A binder for this site has two kinds of chemistry to satisfy at once. The target, a nucleotidyl transferase from Bacillota, presents leucine, isoleucine and proline side chains among charged groups and exposed backbone. Covering the greasy parts also displaces water from their polar neighbours, which then need new partners.

The binder is a 121-residue nanobody, with three binding loops (CDR1, CDR2 and CDR3) on a supporting framework. All structures, and all verdicts on whether a substitution helps, hurts or changes nothing, are computed rather than measured.

Target sequence: MNEILGFVNEKTKVLVILKENQLQIDGKSICPLNQQEIANLVPCGKLKVNQILKELIDDGYVEMLHTKGRYIVTAKAYEVLKKLSLK

Starting nanobody: QVQLVETGGGLVQPGGSLRLSCTASGFTSPTLSEHWVRQAPGKGLEWLSGIYVRYGLKFYADSVKGRFTISRDNAKNTLYLQMNSLQPDDTAVYFCAKKVRVGGGTSKEYWGQGTQVTVSS

Co-folded model of the target and the binder:
Amino acid sequence: MNEILGFVNEKTKVLVILKENQLQIDGKSICPLNQQEIANLVPCGKLKVNQILKELIDDGYVEMLHTKGRYIVTAKAYEVLKKLSLK
Amino acid sequence: QVQLVETGGGLVQPGGSLRLSCTASGFTSPTLSEHWVRQAPGKGLEWLSGIYVRYGLKFYADSVKGRFTISRDNAKNTLYLQMNSLQPDDTAVYFCAKKVRVGGGTSKEYWGQGTQVTVSS
Repeated sequence: MNEILGFVNEKTKVLVILKENQLQIDGKSICPLNQQEIANLVPCGKLKVNQILKELIDDGYVEMLHTKGRYIVTAKAYEVLKKLSLK
Repeated sequence: QVQLVETGGGLVQPGGSLRLSCTASGFTSPTLSEHWVRQAPGKGLEWLSGIYVRYGLKFYADSVKGRFTISRDNAKNTLYLQMNSLQPDDTAVYFCAKKVRVGGGTSKEYWGQGTQVTVSS
């Protein structure tokens, strides 16, 4: 499945990174990575990751917790990833 | 049957050090990441550190940066947490967690039973 990441845009790569690196913390599925750590994994520049995360949050695919650098992948995003076979 | 077993907890005085170990057994799927998480008495879970195995990257929560060091021994399939300059606020049950790839873009999350660390005079 990760081999397909070479064929998808950077926005989709960010969603997959968040989903793959989430843990159950306090009853929520939280990705503990900050923006620079995500940028290293795409890879791309931190400014690009910042823009992508803003778009994903604005569109309801990602939520940011009150502690910066912690992100939740929403049910809306999970359904898109499932349809793309990126679960 | 897959298993994660934490060891190395105990009672230590403030300023002391401990090294926690988490030995994995029975896993046949590739490891994506490994983590240390703790739960202080009466509190929620706090993520401390992680290794993302494929990329060789290590990350730390701000609360433990500079004091705790995550590492792994591939030959022993063991994750470590070296904890230095321990203070009473570090008292908690420490868990290791492991994420593996199980196919079809799906990952699975496993947790150990935890090891108690107590920091007091």

Numbering runs sequentially along each chain, not by an antibody scheme. Each variant is built from and compared with the running best, initially the starting nanobody.

## Variant 1: three aspartates

Q: What does Gly56Asp + Thr106Asp + Glu109Asp do?

A: It is predicted to weaken binding. Beforehand, CDR3's Glu109 rests against target Leu23 and hydrogen-bonds to the backbone of target Gln24. Thr106 grazes target Lys87, and Gly56 in CDR2 has no steady partner. The variant cannot be placed reliably, and no single substitution can be blamed.

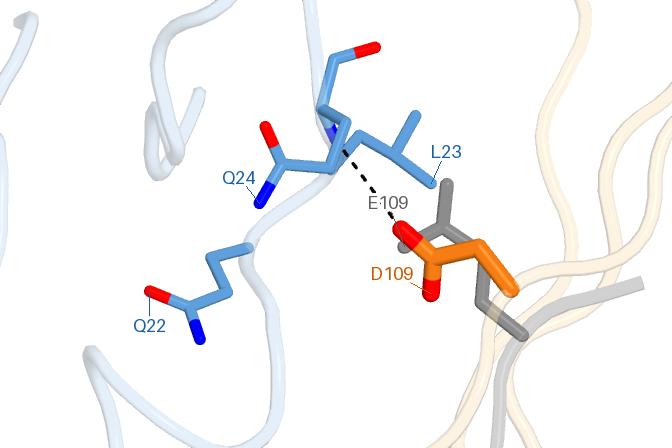
Glu109Asp, with the old side chain gray, the new one orange, and target Gln22, Leu23 and Gln24 blue. In every panel, a dashed line is a polar contact in that particular model; the description keeps to bonds found in a majority of the models.

## Variant 2: threonine at 54

Q: Does Arg54Thr in CDR2 matter?

A: Predicted binding hardly moves. Threonine loses arginine's contact with target Asn2, while binder Glu109 gains packing against target Gln24. The Asn2 contact looks dispensable, but Arg54 stays.

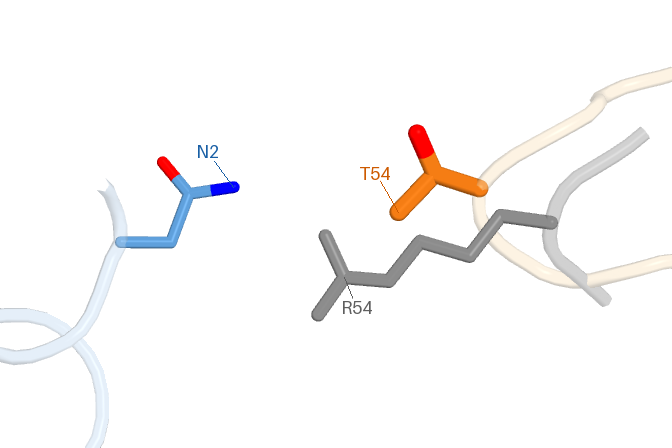
Arg54Thr beside target Asn2.

## Variant 3: arginine at 109

Q: How does Glu109Arg fare?

A: It gives a poorer predicted binder. Its pose is uncertain, but arginine is longer and oppositely charged, and probably cannot reproduce glutamate's hydrogen bond to the target's Gln24 backbone.

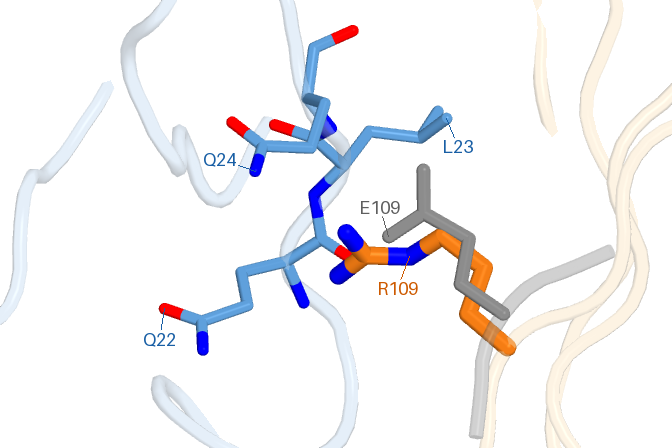
Glu109Arg with target Gln22, Leu23 and Gln24.

## Variant 4: aspartate at 33

Q: What about Ser33Asp in CDR1?

A: This is expected to reduce affinity. Serine only brushes target Asn21, and no dependable pose emerges for aspartate. Repulsion from nearby target Glu20 is one possible cause.

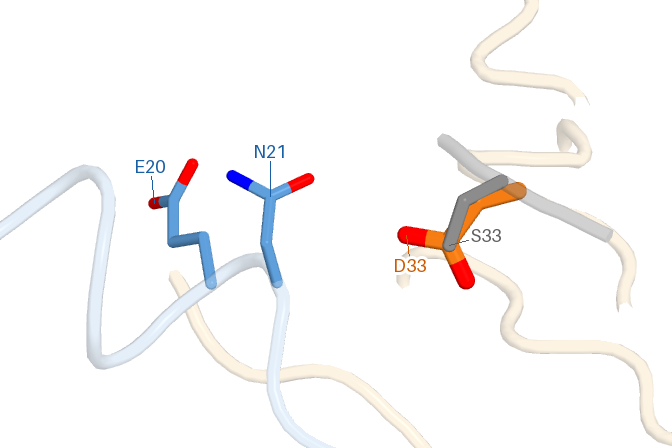
Ser33Asp near target Glu20 and Asn21.

## Variant 5: isoleucine at 109

Q: Does Glu109Ile suit the site?

A: It is expected to hurt. Isoleucine could in principle pack against target Leu23, but its side chain cannot hydrogen-bond to the Gln24 backbone. With no trustworthy pose, that explanation remains an inference.

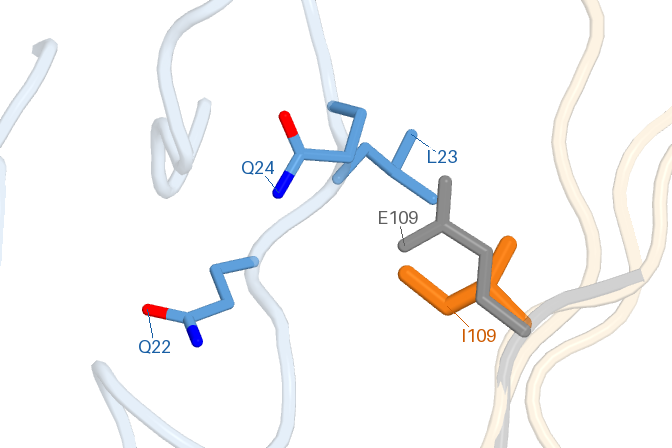
Glu109Ile laid onto the earlier design's pose, with target Gln22, Leu23 and Gln24.

## Variant 6: threonine at 109

Q: What happens with Glu109Thr?

A: Binding is again predicted to weaken. Threonine can hydrogen-bond, but may be too short to reach target Gln24 while lying against Leu23 as glutamate does. Its own contacts are unresolved.

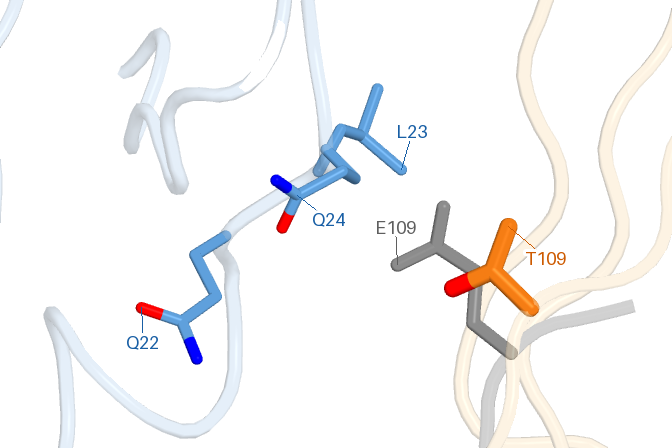
Glu109Thr with target Gln22, Leu23 and Gln24.

## Variant 7: glutamate at 105

Q: How does CDR3 respond to Gly105Glu?

A: Expected affinity is about the same, so glycine stays. Both residues hydrogen-bond to target Lys19 through their backbone, which may explain why the side chain matters little. Binder Glu109 adds packing against target Gln24.

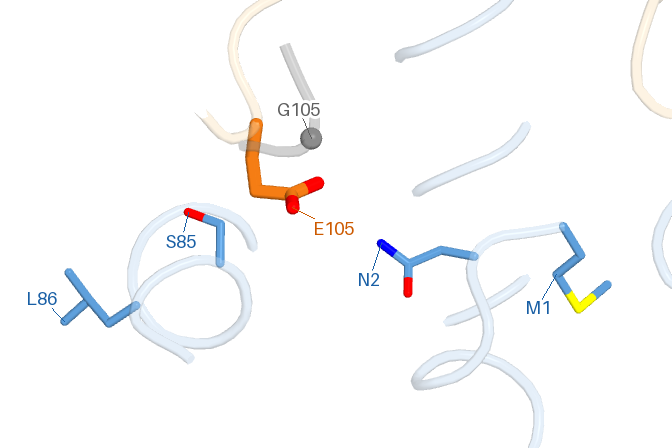
Gly105Glu with target Met1, Asn2, Ser85 and Leu86.

## Variant 8: two rings and an acid

Q: What comes of Arg54Tyr + Thr106Asp + Glu109His?

A: The result is a poorer predicted binder. The old residues touch target Asn2, Lys87 (faintly), Leu23 and Gln24, and the new ones cannot be located with confidence. Losing Glu109 is a plausible cause, though this variant does not isolate it.

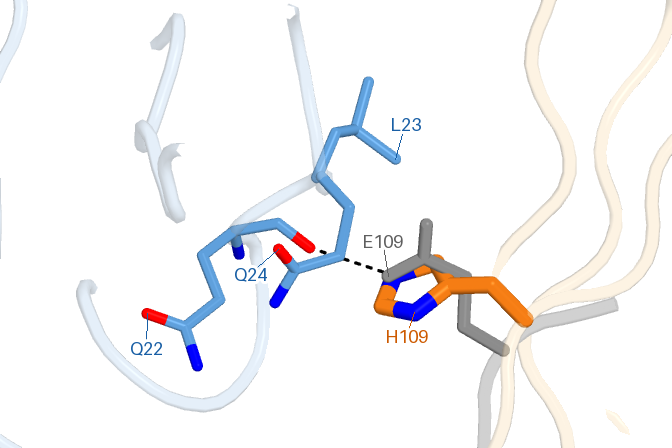
Glu109His with target Gln22, Leu23 and Gln24.

## Variant 9: proline at 104

Q: Does Gly104Pro in CDR3 change anything?

A: Predicted binding stays about level, and glycine remains. It skims target Met1, Ser85 and Lys87, whereas the proline variant's placement is doubtful, so contacts cannot explain the tie.

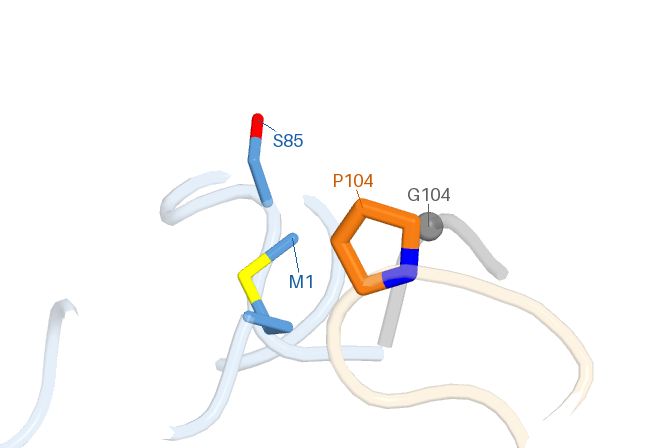
Gly104Pro laid onto the earlier design's pose, near target Met1 and Ser85.

## Variant 10: proline at 106

Q: And Thr106Pro?

A: It is expected neither to help nor to hurt, and is not kept. A faint touch on target Lys87 disappears and binder Glu109 gains packing against target Gln24. Threonine seems to contribute little in this design.

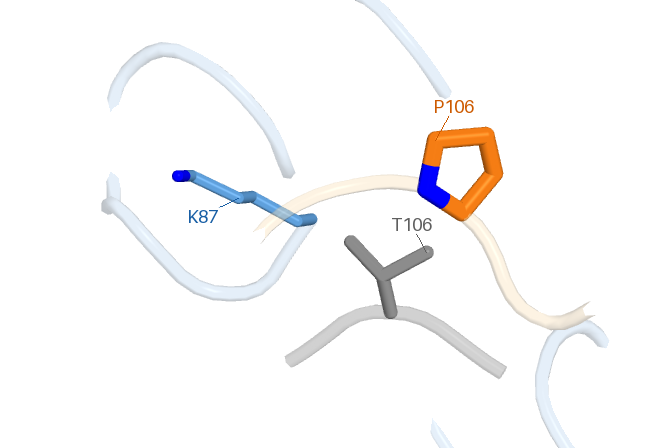
Thr106Pro beside target Lys87.

## Variant 11: serine at 52

Q: What does Tyr52Ser do in CDR2?

A: It is predicted to strengthen binding and becomes the running best. Tyrosine lies against target Asn21, while serine only grazes Asn21 and Leu41.

The gains appear nearby. Binder Ser33 hydrogen-bonds to the backbone of target Glu20, binder Arg54 forms a salt bridge with that same glutamate, and binder Leu57 meets target Asn40. Removing the bulky ring probably lets these neighbours settle closer.

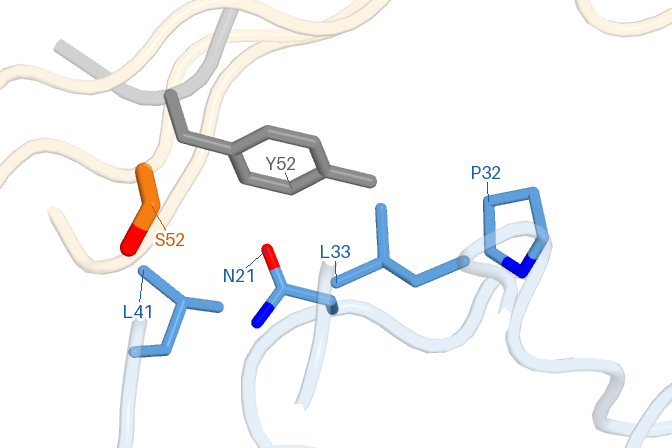
Tyr52Ser among target Asn21, Pro32, Leu33 and Leu41.

## Variant 12: alanine at 33

Q: With Ser52 in place, how does Ser33Ala fare?

A: Predicted affinity is essentially unchanged, and Ser33 stays. Alanine gives up the hydrogen bond to the target's Glu20 backbone and merely brushes Glu20 and Asn21. That bond apparently adds little, perhaps because water can serve instead.

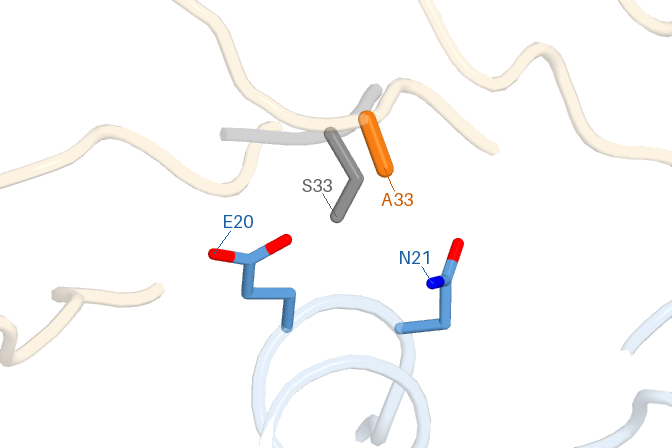
Ser33Ala near target Glu20 and Asn21.

## Variant 13: position 105 revisited

Q: What does Gly105Glu do alongside Ser52?

A: It again makes no clear difference to predicted binding and is left out. Glycine here lightly touches target Lys19 and Lys87. Glutamate makes a backbone hydrogen bond to Lys19 and leans on target Ser85, while binder Ser33 packs against target Asn21. Extra contacts do not guarantee a gain.

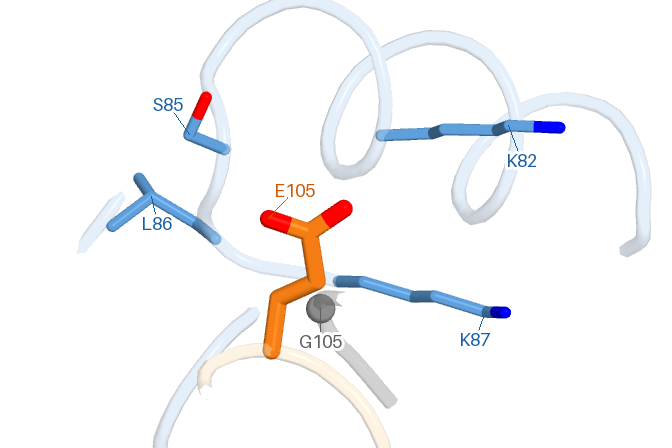
Gly105Glu with target Lys82, Ser85, Leu86 and Lys87.

## Variant 14: CDR1 and CDR3 together

Q: What is the effect of Leu32Tyr + Gly103Ser + Ser107Gln?

A: The trio is expected to enhance affinity, and all three enter the running best. Tyr32 packs against target Glu20 as leucine did, and position 103 still has no steady partner. Where Ser107 only grazed target Lys19, Gln107 lies against Lys19 and Glu20, although binder Lys99 loses a hydrogen bond to the Lys19 backbone. Glutamine's longer reach may help, but the credit cannot be divided.

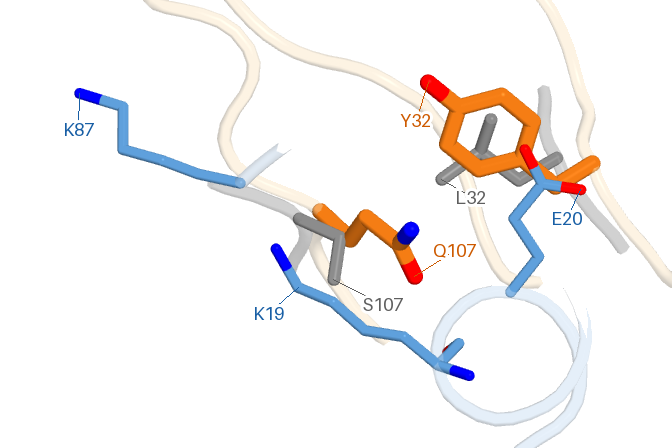
Ser107Gln and Leu32Tyr with target Lys19, Glu20 and Lys87.

## Variant 15: tyrosine at 52

Q: What happens on reverting with Ser52Tyr?

A: The reversal is predicted to weaken binding, so serine stays. Tyrosine makes more direct contact, hydrogen-bonding to target Asn21 and packing against Asn21 and Leu33. Binder Lys99 also gains a bond to the target's Glu20 backbone. Yet the binder loses the very Ser33, Arg54 and Leu57 contacts that arrived with serine, supporting the idea that the ring obstructs its neighbours.

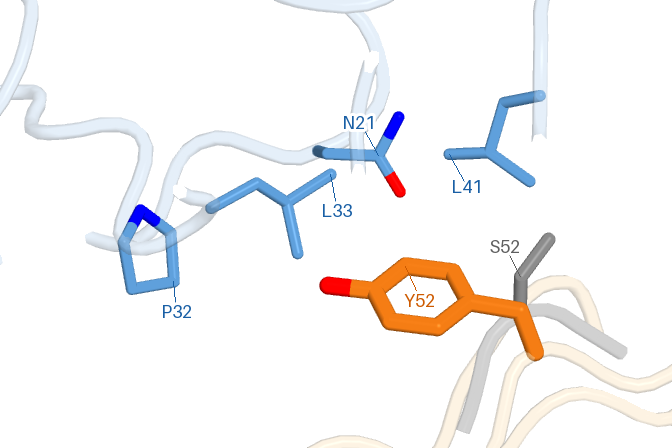
Ser52Tyr among target Asn21, Pro32, Leu33 and Leu41.

## Variant 16: alanine at 53

Q: Does Val53Ala in CDR2 matter?

A: It gives a far better predicted binder, which becomes the running best. Neither valine nor alanine steadily touches the target. However, binder Ser52 now packs against target Leu41, and binder Arg54 against target Ile17 and Leu41. The effect appears indirect: a smaller, unbranched side chain may let CDR2 fit this hydrophobic patch more closely.

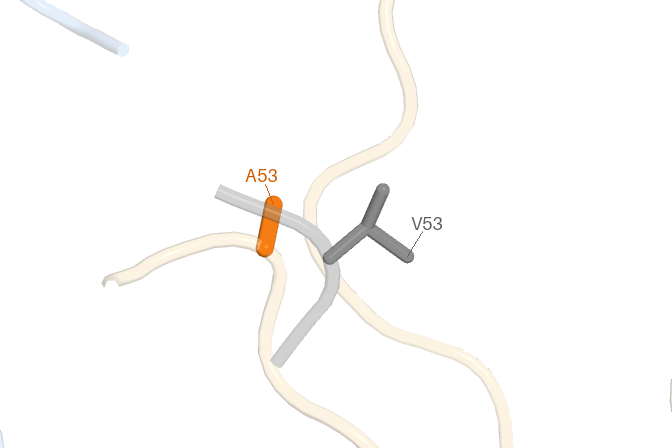
Val53Ala, with no target residue close enough to be drawn.

## Variant 17: asparagine at 57

Q: How does Leu57Asn in CDR2 fare?

A: It is expected to reduce affinity sharply, and leucine stays. Leucine covers target Asn40 and Leu41, while asparagine retains only Leu41. Binder His35, Ser52 and Arg54 also lose their packing against target Asn21, Leu41 and Ile17, respectively. New contacts from binder Lys99 to target Gln22 and from binder Gln107 to the target's Lys19 backbone do not compensate. A polar amide is probably a poor cover for this greasy surface.

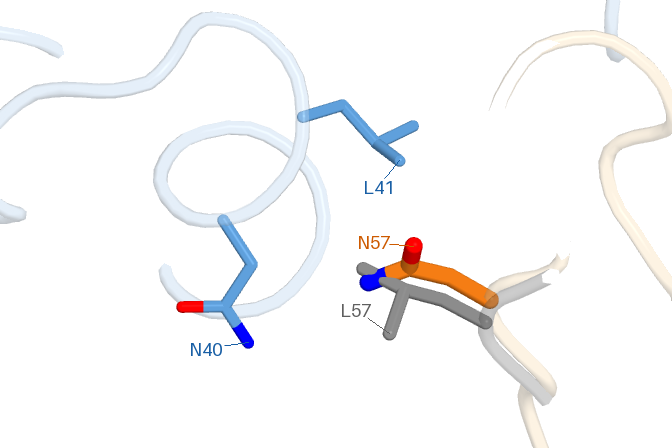
Leu57Asn beside target Asn40 and Leu41.

## The resulting design

The overall best is variant 16, carrying Leu32Tyr + Tyr52Ser + Val53Ala + Gly103Ser + Ser107Gln. It is a far better predicted binder than the start, though confidence in its modelled interface is moderate.

Final sequence: QVQLVETGGGLVQPGGSLRLSCTASGFTSPTYSEHWVRQAPGKGLEWLSGISARYGLKFYADSVKGRFTISRDNAKNTLYLQMNSLQPDDTAVYFCAKKVRVSGGTQKEYWGQGTQVTVSS

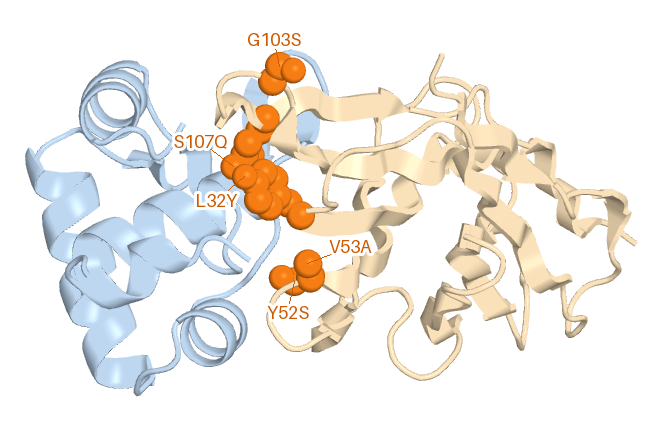
The whole final complex, with the target pale blue, the binder pale orange and side chains that differ from the start as orange spheres.

## What this target wants

The predictions favor hydrophobic cover around target Leu41, supplied by binder Tyr55, Leu57 and Phe59. They also favor small residues at binder positions 52 and 53, which seem to let Arg54 pair with target Glu20 and pack against Ile17 and Leu41. Binder Tyr32 and Gln107 meet target Glu20 and Lys19, but are supported only as a set with Ser103.

Along the target's strand, the predictions favor glutamate at binder position 109, where it both packs against Leu23 and hydrogen-bonds to the Gln24 backbone. Binder His35, Ala97, Lys99 and Trp111 also surround target Leu23, while framework Leu45 and Trp47 cover target Ile25 and Pro32, though none of these is varied here.

On the same computed evidence, avoid replacing Glu109, or placing aspartate at 33, tyrosine at 52 or asparagine at 57. Expect little from the single substitutions tried at 104 to 106, and judge each side chain by what it lets its neighbours do as well as by what it touches.